The target was Spt5, a transcription elongation factor from candidate division MSBL1.

Target sequence: MGEEPESKIFAIRTVINREREVAELIEDQNDYKDLSLKAILVSPRTSGYVYAEATSEAEILRATEDVKLVKDVIEKPASREDLEKILNPRPPVADVSYGDTVEIINGEFKGERGKVANISHSEEEVTVRMKTTAVSFSTTVGMDEVKPVEGNRA

Starting design, a 69-residue minibinder: QSNIFEIPKKRFEVEKVKLNERFPLPKGGYIKVIPLKNGRYLFIINLDDNKPDELIYVYILKKDVPGLN

Modelled complex:
Amino acid sequence: MGEEPESKIFAIRTVINREREVAELIEDQNDYKDLSLKAILVSPRTSGYVYAEATSEAEILRATEDVKLVKDVIEKPASREDLEKILNPRPPVADVSYGDTVEIINGEFKGERGKVANISHSEEEVTVRMKTTAVSFSTTVGMDEVKPVEGNRA
Amino acid sequence: QSNIFEIPKKRFEVEKVKLNERFPLPKGGYIKVIPLKNGRYLFIINLDDNKPDELIYVYILKKDVPGLN
């Protein structure tokens, strides 16, 4: 066998506020039963859940079956998108509205100011209309790449 | 991102790359690595320097050749 099967990440529902204890119990089970779990993750953003990396759900079930604090194992593996939300907290969706003045804080237009011309919550993007002495132009940036400037409407 | 090591920096960089391939790492805060027995590691990842109590714990459990694999 030249390569290991591709691993997946499974969500494990636990008694709330016991996630670290569950992770350590699963670690003990993995060692005791000689299982091949690859990693266990506990995030403060997902109370009541622990995440484990394994090649199959069967290994997760073996590792959790004797852990009384485990309530359930979620059959569908977590996607990378799900994990990105867990691990990469985004600032609150910018508390800006159409017409608000914002400053761009990242990228090639860092430090420039303009007015919000469009907000896309599904893409988490904001279109900012800016002026120069010669031309008005717009750029679209992530909501985490702008900040409100004083004087926004109340 | 600040890094706090309990292992050599070269080894930390290897483990950080491996971790990021499995779990997208947060951009802010810090990462601390605590070696466990049998070549295992605990990563403690602070999500935001301004929120010191927000910690992600990642236990790396796969047994490898002694060291980092």

The site on Spt5 centered on the strand from Lys38 to Val42. On one side lay a helix bearing Arg20, Glu24 and Glu27, and on the other lay Ile9, Glu53 and a helix bearing Leu83, Glu84 and Leu87. The binder's fourth strand paired with the target strand through backbone hydrogen bonds. All structures and outcomes here were computed predictions, and none was tested experimentally.

The first mutant combined Gln1Gly and Leu36Glu and was predicted to bind more tightly than the start. Terminal Gln1 had made no steady contact, whereas the Gly1 backbone hydrogen-bonded to target Ser7. Glu36, in the binder's second strand, brought a like charge near target Glu27. The binder also shifted, engaging target Glu53 with its Ser2 and Asn3 while its Arg22 lost a salt bridge there. This rearrangement may have outweighed any repulsion. Both edits were carried forward.

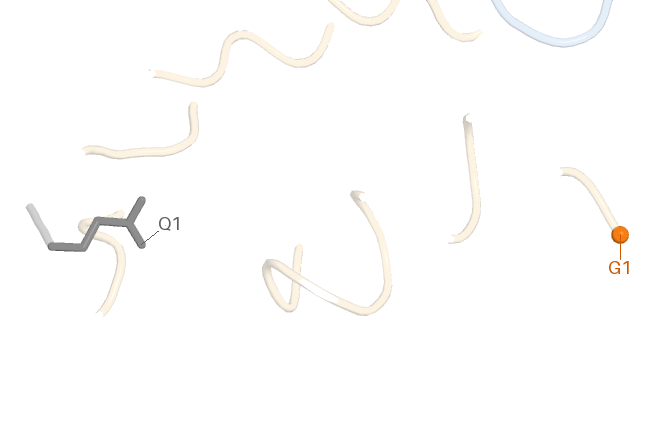
Gln1Gly, with the old binder overlaid on the new pose; close-ups show old side chains gray, new ones orange and target residues, when drawn, blue. Only one of the repeated predictions is pictured each time, with dashes for its possible hydrogen bonds; the text goes by what most predictions agree on, which may be fewer bonds.

Adding Phe5Asp and Tyr57Phe left predicted binding about the same. In the binder's helix, Phe5 had grazed target Glu53, and Asp5 set a negative charge beside it. In the fourth strand, Phe57 lost the tyrosine's hydrogen bond to target Arg20 but still lay against that side chain and paired with the backbone of target Val42. Neither edit was kept.

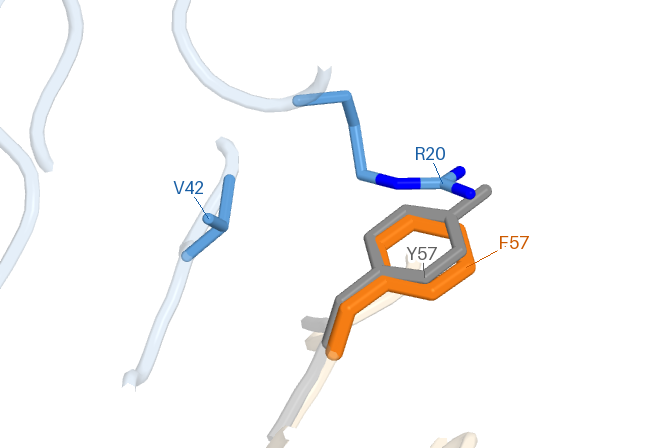
Tyr57Phe beside target Arg20 and Val42.

Asn3Ile with Lys62Glu gave a predicted gain. At the start of the binder's helix, Ile3 gave up a hydrogen bond to target Arg80 but packed against target Glu53 as well as Ile9. Loop residue Lys62 had only brushed target Lys38, whereas Glu62 rested against it and formed a backbone hydrogen bond. Better packing and a more suitable charge could each have helped, and both edits entered the best design so far.

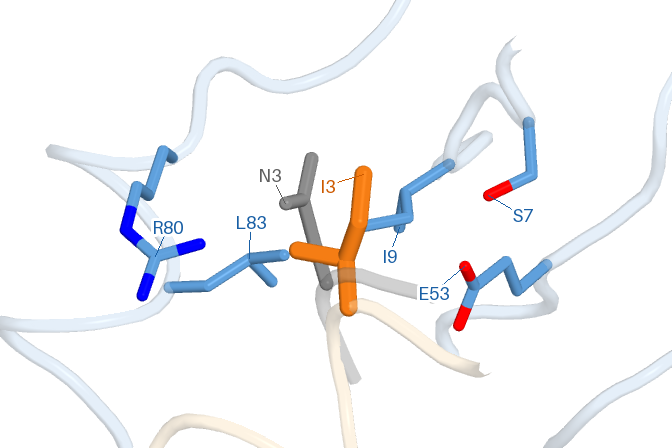
Asn3Ile among target Ile9, Glu53 and Arg80.

The mutant carrying Ile45Val and Tyr59Phe was predicted to bind more weakly and was discarded. Binder position 45, in the third strand, had no steady target contact either way. In the fourth strand, Phe59 preserved the tyrosine's packing and backbone pairing but lost its hydrogen bonds to target Arg20 and Glu24. The missing hydroxyl was a plausible cause, although an effect of Val45 within the binder could not be excluded.

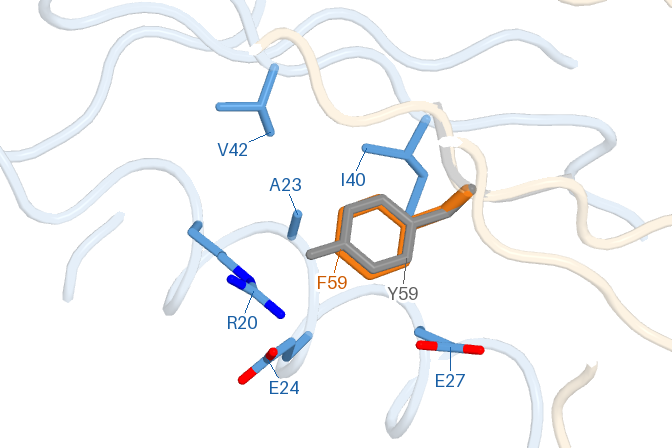
Tyr59Phe with target Arg20, Ala23, Glu24 and Ile40.

Ile7Lys, made alone, produced a predicted loss. From the binder's helix, Ile7 had touched target Leu83, Glu84 and Leu87. Lysine formed a salt bridge with the glutamate but left both leucines, suggesting that an exposed ion pair did not repay the lost nonpolar packing. Isoleucine stayed.

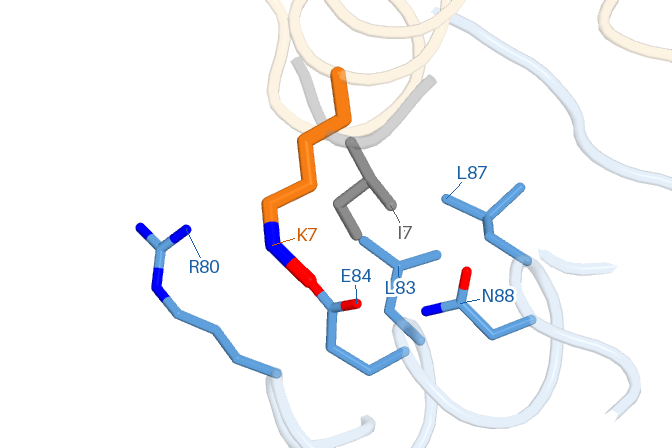
Ile7Lys facing target Leu83, Glu84 and Leu87.

Leu47Asp made no appreciable difference to predicted binding and was not retained. This binder loop leucine had lain against target Leu87, Asn88 and Pro89. Aspartate kept only the proline contact and added a salt bridge to target Arg45. Here, trading packing for charge apparently broke even.

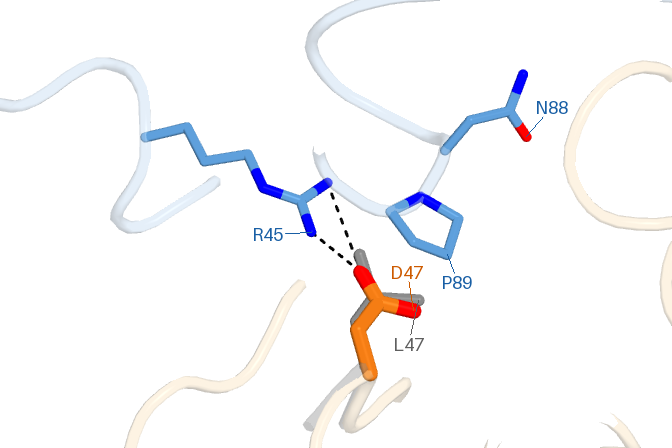
Leu47Asp near target Arg45, Asn88 and Pro89, with the old binder overlaid on the new pose.

Together, Ile7Leu, Arg40Met and Ile56Leu caused a large predicted loss. Leu7 reached only Leu87 on the target helix. Met40, in the third strand, touched target Glu27 but could not replace arginine's salt bridges to Glu27 and Asp31. Leu56, in the fourth strand, added target Leu41 and Pro44 to the existing Ser43 and Leu87 contacts. The lost ion pairs and helix packing probably mattered, but no edit was isolated, and all were dropped.

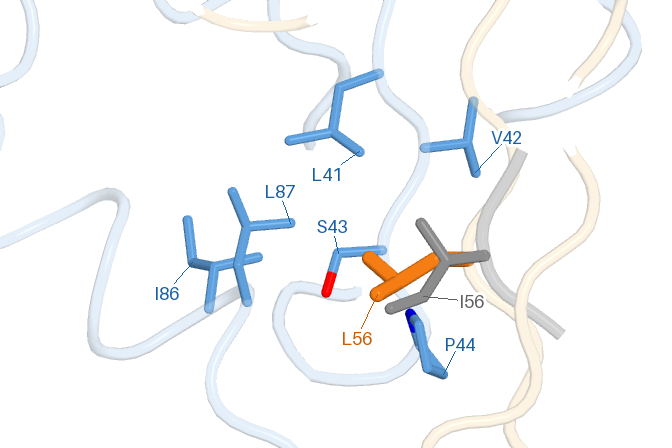
Ile56Leu amid target Leu41, Ser43, Pro44 and Leu87.

With Arg11Val and Ile56Phe, the binder was predicted to bind more weakly. Its helical Arg11 had hydrogen-bonded to target Asn88 and the Leu87 backbone and touched Pro89, whereas the short valine made no steady contact. Phe56 spread onto target Leu41, Pro44 and Arg45. Lost hydrogen bonds or an awkward fit of the ring might have been responsible, and neither edit was kept.

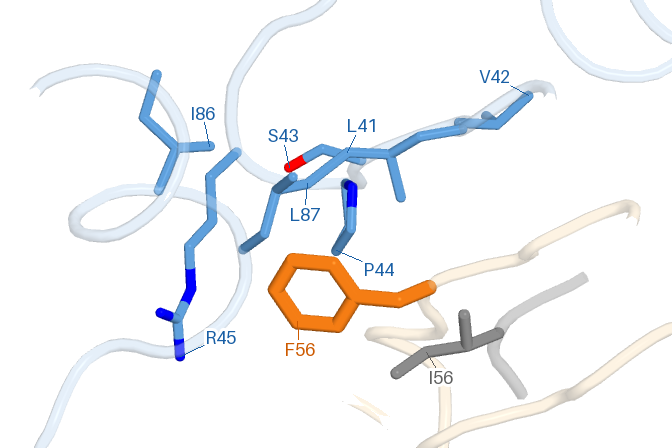
Ile56Phe with target Leu41, Ser43, Pro44, Arg45 and Leu87.

Pro8Leu yielded a predicted gain and was carried forward. The proline had skimmed target Leu87, and the leucine made no steady contact in this model, so the contacts did not explain the result. Because proline lacks a backbone amide hydrogen, replacing it may have steadied the binder's helix.

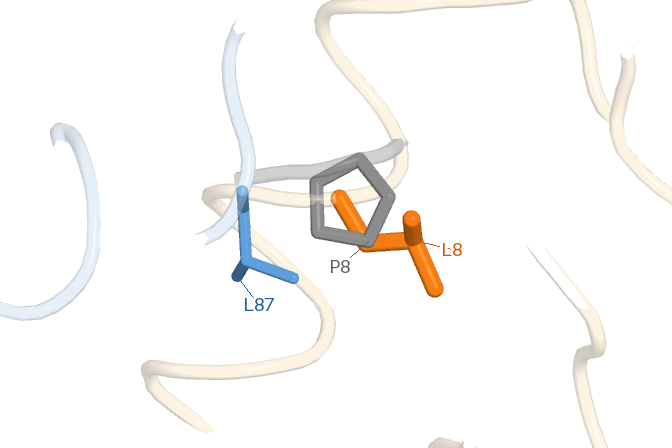
Pro8Leu near target Leu87.

Next came Ile4Val, Leu55Tyr and Glu62Arg, a predicted loss. In the binder's helix, the smaller Val4 lost target Ile9 while gaining packing against Glu53. Loop position 55 remained at the fringe of target Val42 and Pro44. Arg62 largely withdrew from target Lys38, consistent with repulsion between positive charges and with the earlier behavior of lysine there. The effects could not be separated, and the mutant was set aside.

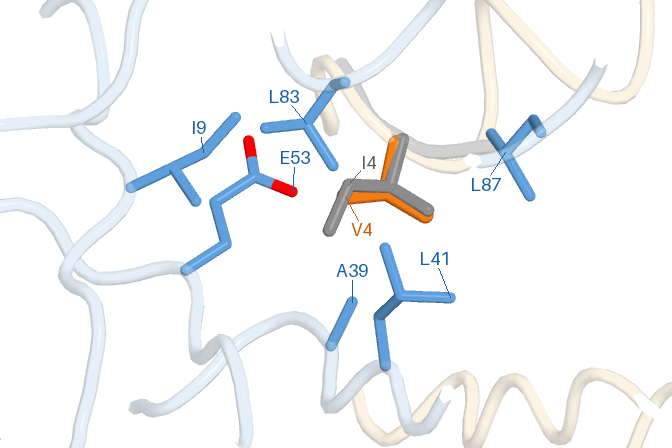
Ile4Val among target Ile9, Ala39 and Glu53.

Tyr57Phe, now alone, left predicted binding essentially unchanged. Only the hydrogen bond to target Arg20 disappeared, implying that this hydroxyl added little to the ring packing and backbone pairing. The best design so far kept tyrosine.

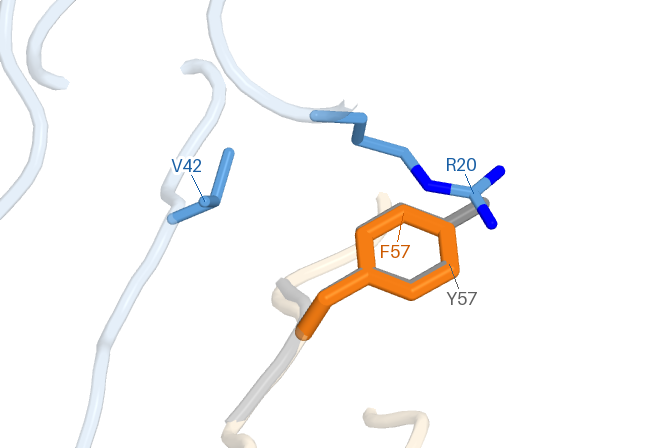
Tyr57Phe with target Arg20 and Val42.

Leu61Asn was also neutral in the prediction and was not adopted. In the loop after the binder's fourth strand, Leu61 had packed against target Glu27, Leu37, Lys38 and Ile40. Asparagine retained just the backbone hydrogen bond to that lysine. New contacts, including those between binder Asn38 and target Asp31, may have compensated.

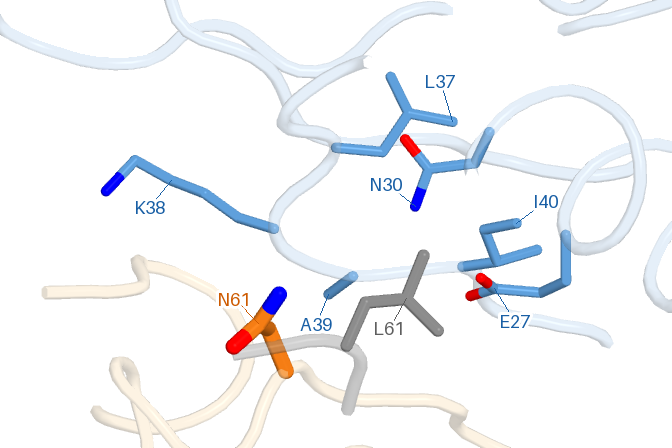
Leu61Asn beside target Glu27, Leu37, Lys38 and Ile40.

A mutant with Gly1Asp, Arg11Lys and Val33Ile was predicted to bind more tightly. Asp1 lost glycine's backbone hydrogen bond to target Lys38 and made only glancing contacts. Arg11 had bonded to the target Leu87 backbone and touched Pro89, while Lys11 lay along target Glu84 and Leu87 and hydrogen-bonded to Asn88, a sensible fit for a long carbon chain with a polar tip. Position 33, in the second strand, still had no steady contact. The source of the gain was unresolved, and all three edits were carried forward.

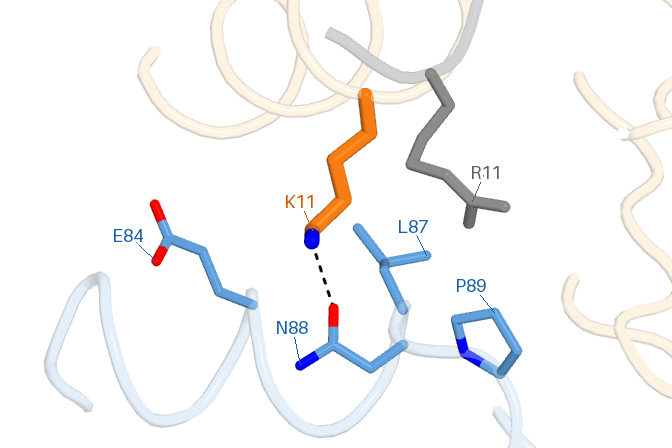
Arg11Lys with target Glu84, Leu87, Asn88 and Pro89.

Asp1Gln plus Tyr57Phe brought no clear predicted change, so neither was kept. The binder's first residue remained loosely associated with target Lys38 and Glu53, and Phe57 again preserved everything but the hydrogen bond to target Arg20.

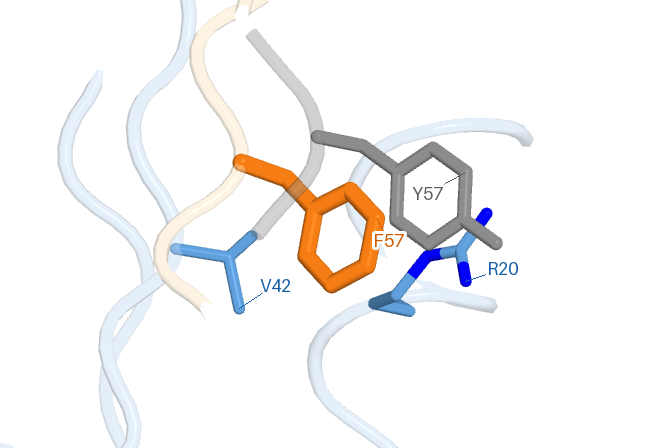
Tyr57Phe alongside target Arg20 and Val42.

Pairing Ile4Tyr with Arg40Lys led to a predicted loss. Tyr4 kept isoleucine's contacts and added target Leu41 and Leu83, while Lys40 maintained the salt bridges to target Glu27 and Asp31. However, binder Ser2, Lys11 and Lys27 each lost packing. The bulky ring may have disturbed the fit, or lysine may have substituted imperfectly for arginine. Both edits were discarded.

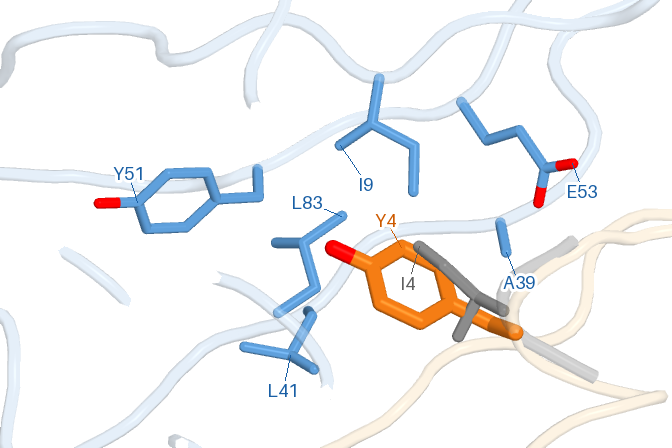
Ile4Tyr among target Ile9, Ala39, Leu41, Glu53 and Leu83.

For Glu54Ile with Val58Ile, the result was a large predicted loss. Binder loop position 54 moved from target Pro44 to Ser43 and Leu87, and position 58, in the fourth strand, moved from target Leu41 to Ala39. The binder shifted, and its Ile56 lost the very partners that Ile54 acquired. Either edit might have unsettled the paired strand, and neither was kept.

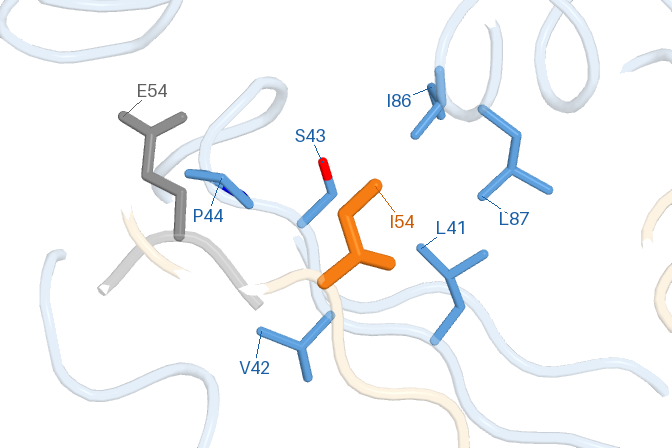
Glu54Ile near target Ser43, Pro44 and Leu87, with the old binder overlaid on the new pose.

The best design overall differed from the start by Gln1Asp, Asn3Ile, Pro8Leu, Arg11Lys, Val33Ile, Leu36Glu and Lys62Glu. It was predicted to bind far more tightly, through a confidently modelled interface.

Final sequence: DSIIFEILKKKFEVEKVKLNERFPLPKGGYIKIIPEKNGRYLFIINLDDNKPDELIYVYILEKDVPGLN

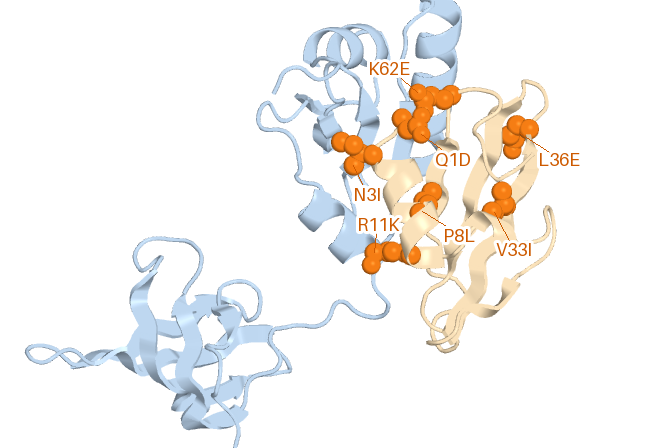
The final complex, with the target pale blue, the binder pale orange and side chains that differ from the start as orange spheres.

The predictions favored a binder strand paired with target Ile40 and Val42, carrying Ile56, an aromatic ring at 57, Val58 and a tyrosine at 59 whose hydroxyl reached target Arg20 and Glu24. Beside it, they favored a helix with isoleucines at 3 and 4 against target Ile9, nonpolar Ile7, Leu8 and Phe12 along the target helix ending at Leu87, and a long hydrogen-bond donor at 11. Suitable charges were binder Arg40 opposite target Glu27 and Asp31, and binder Glu62 beside target Lys38. Binder positions 47 and 61 tolerated the polar replacements tried.

The predictions argued against lysine at binder position 7. With less certainty, because these edits came in combinations, they also argued against resizing position 4, reshaping 56 or 58, placing a nonpolar residue at 11, 40 or 54, removing the hydroxyl at 59, or putting a positive charge at 62.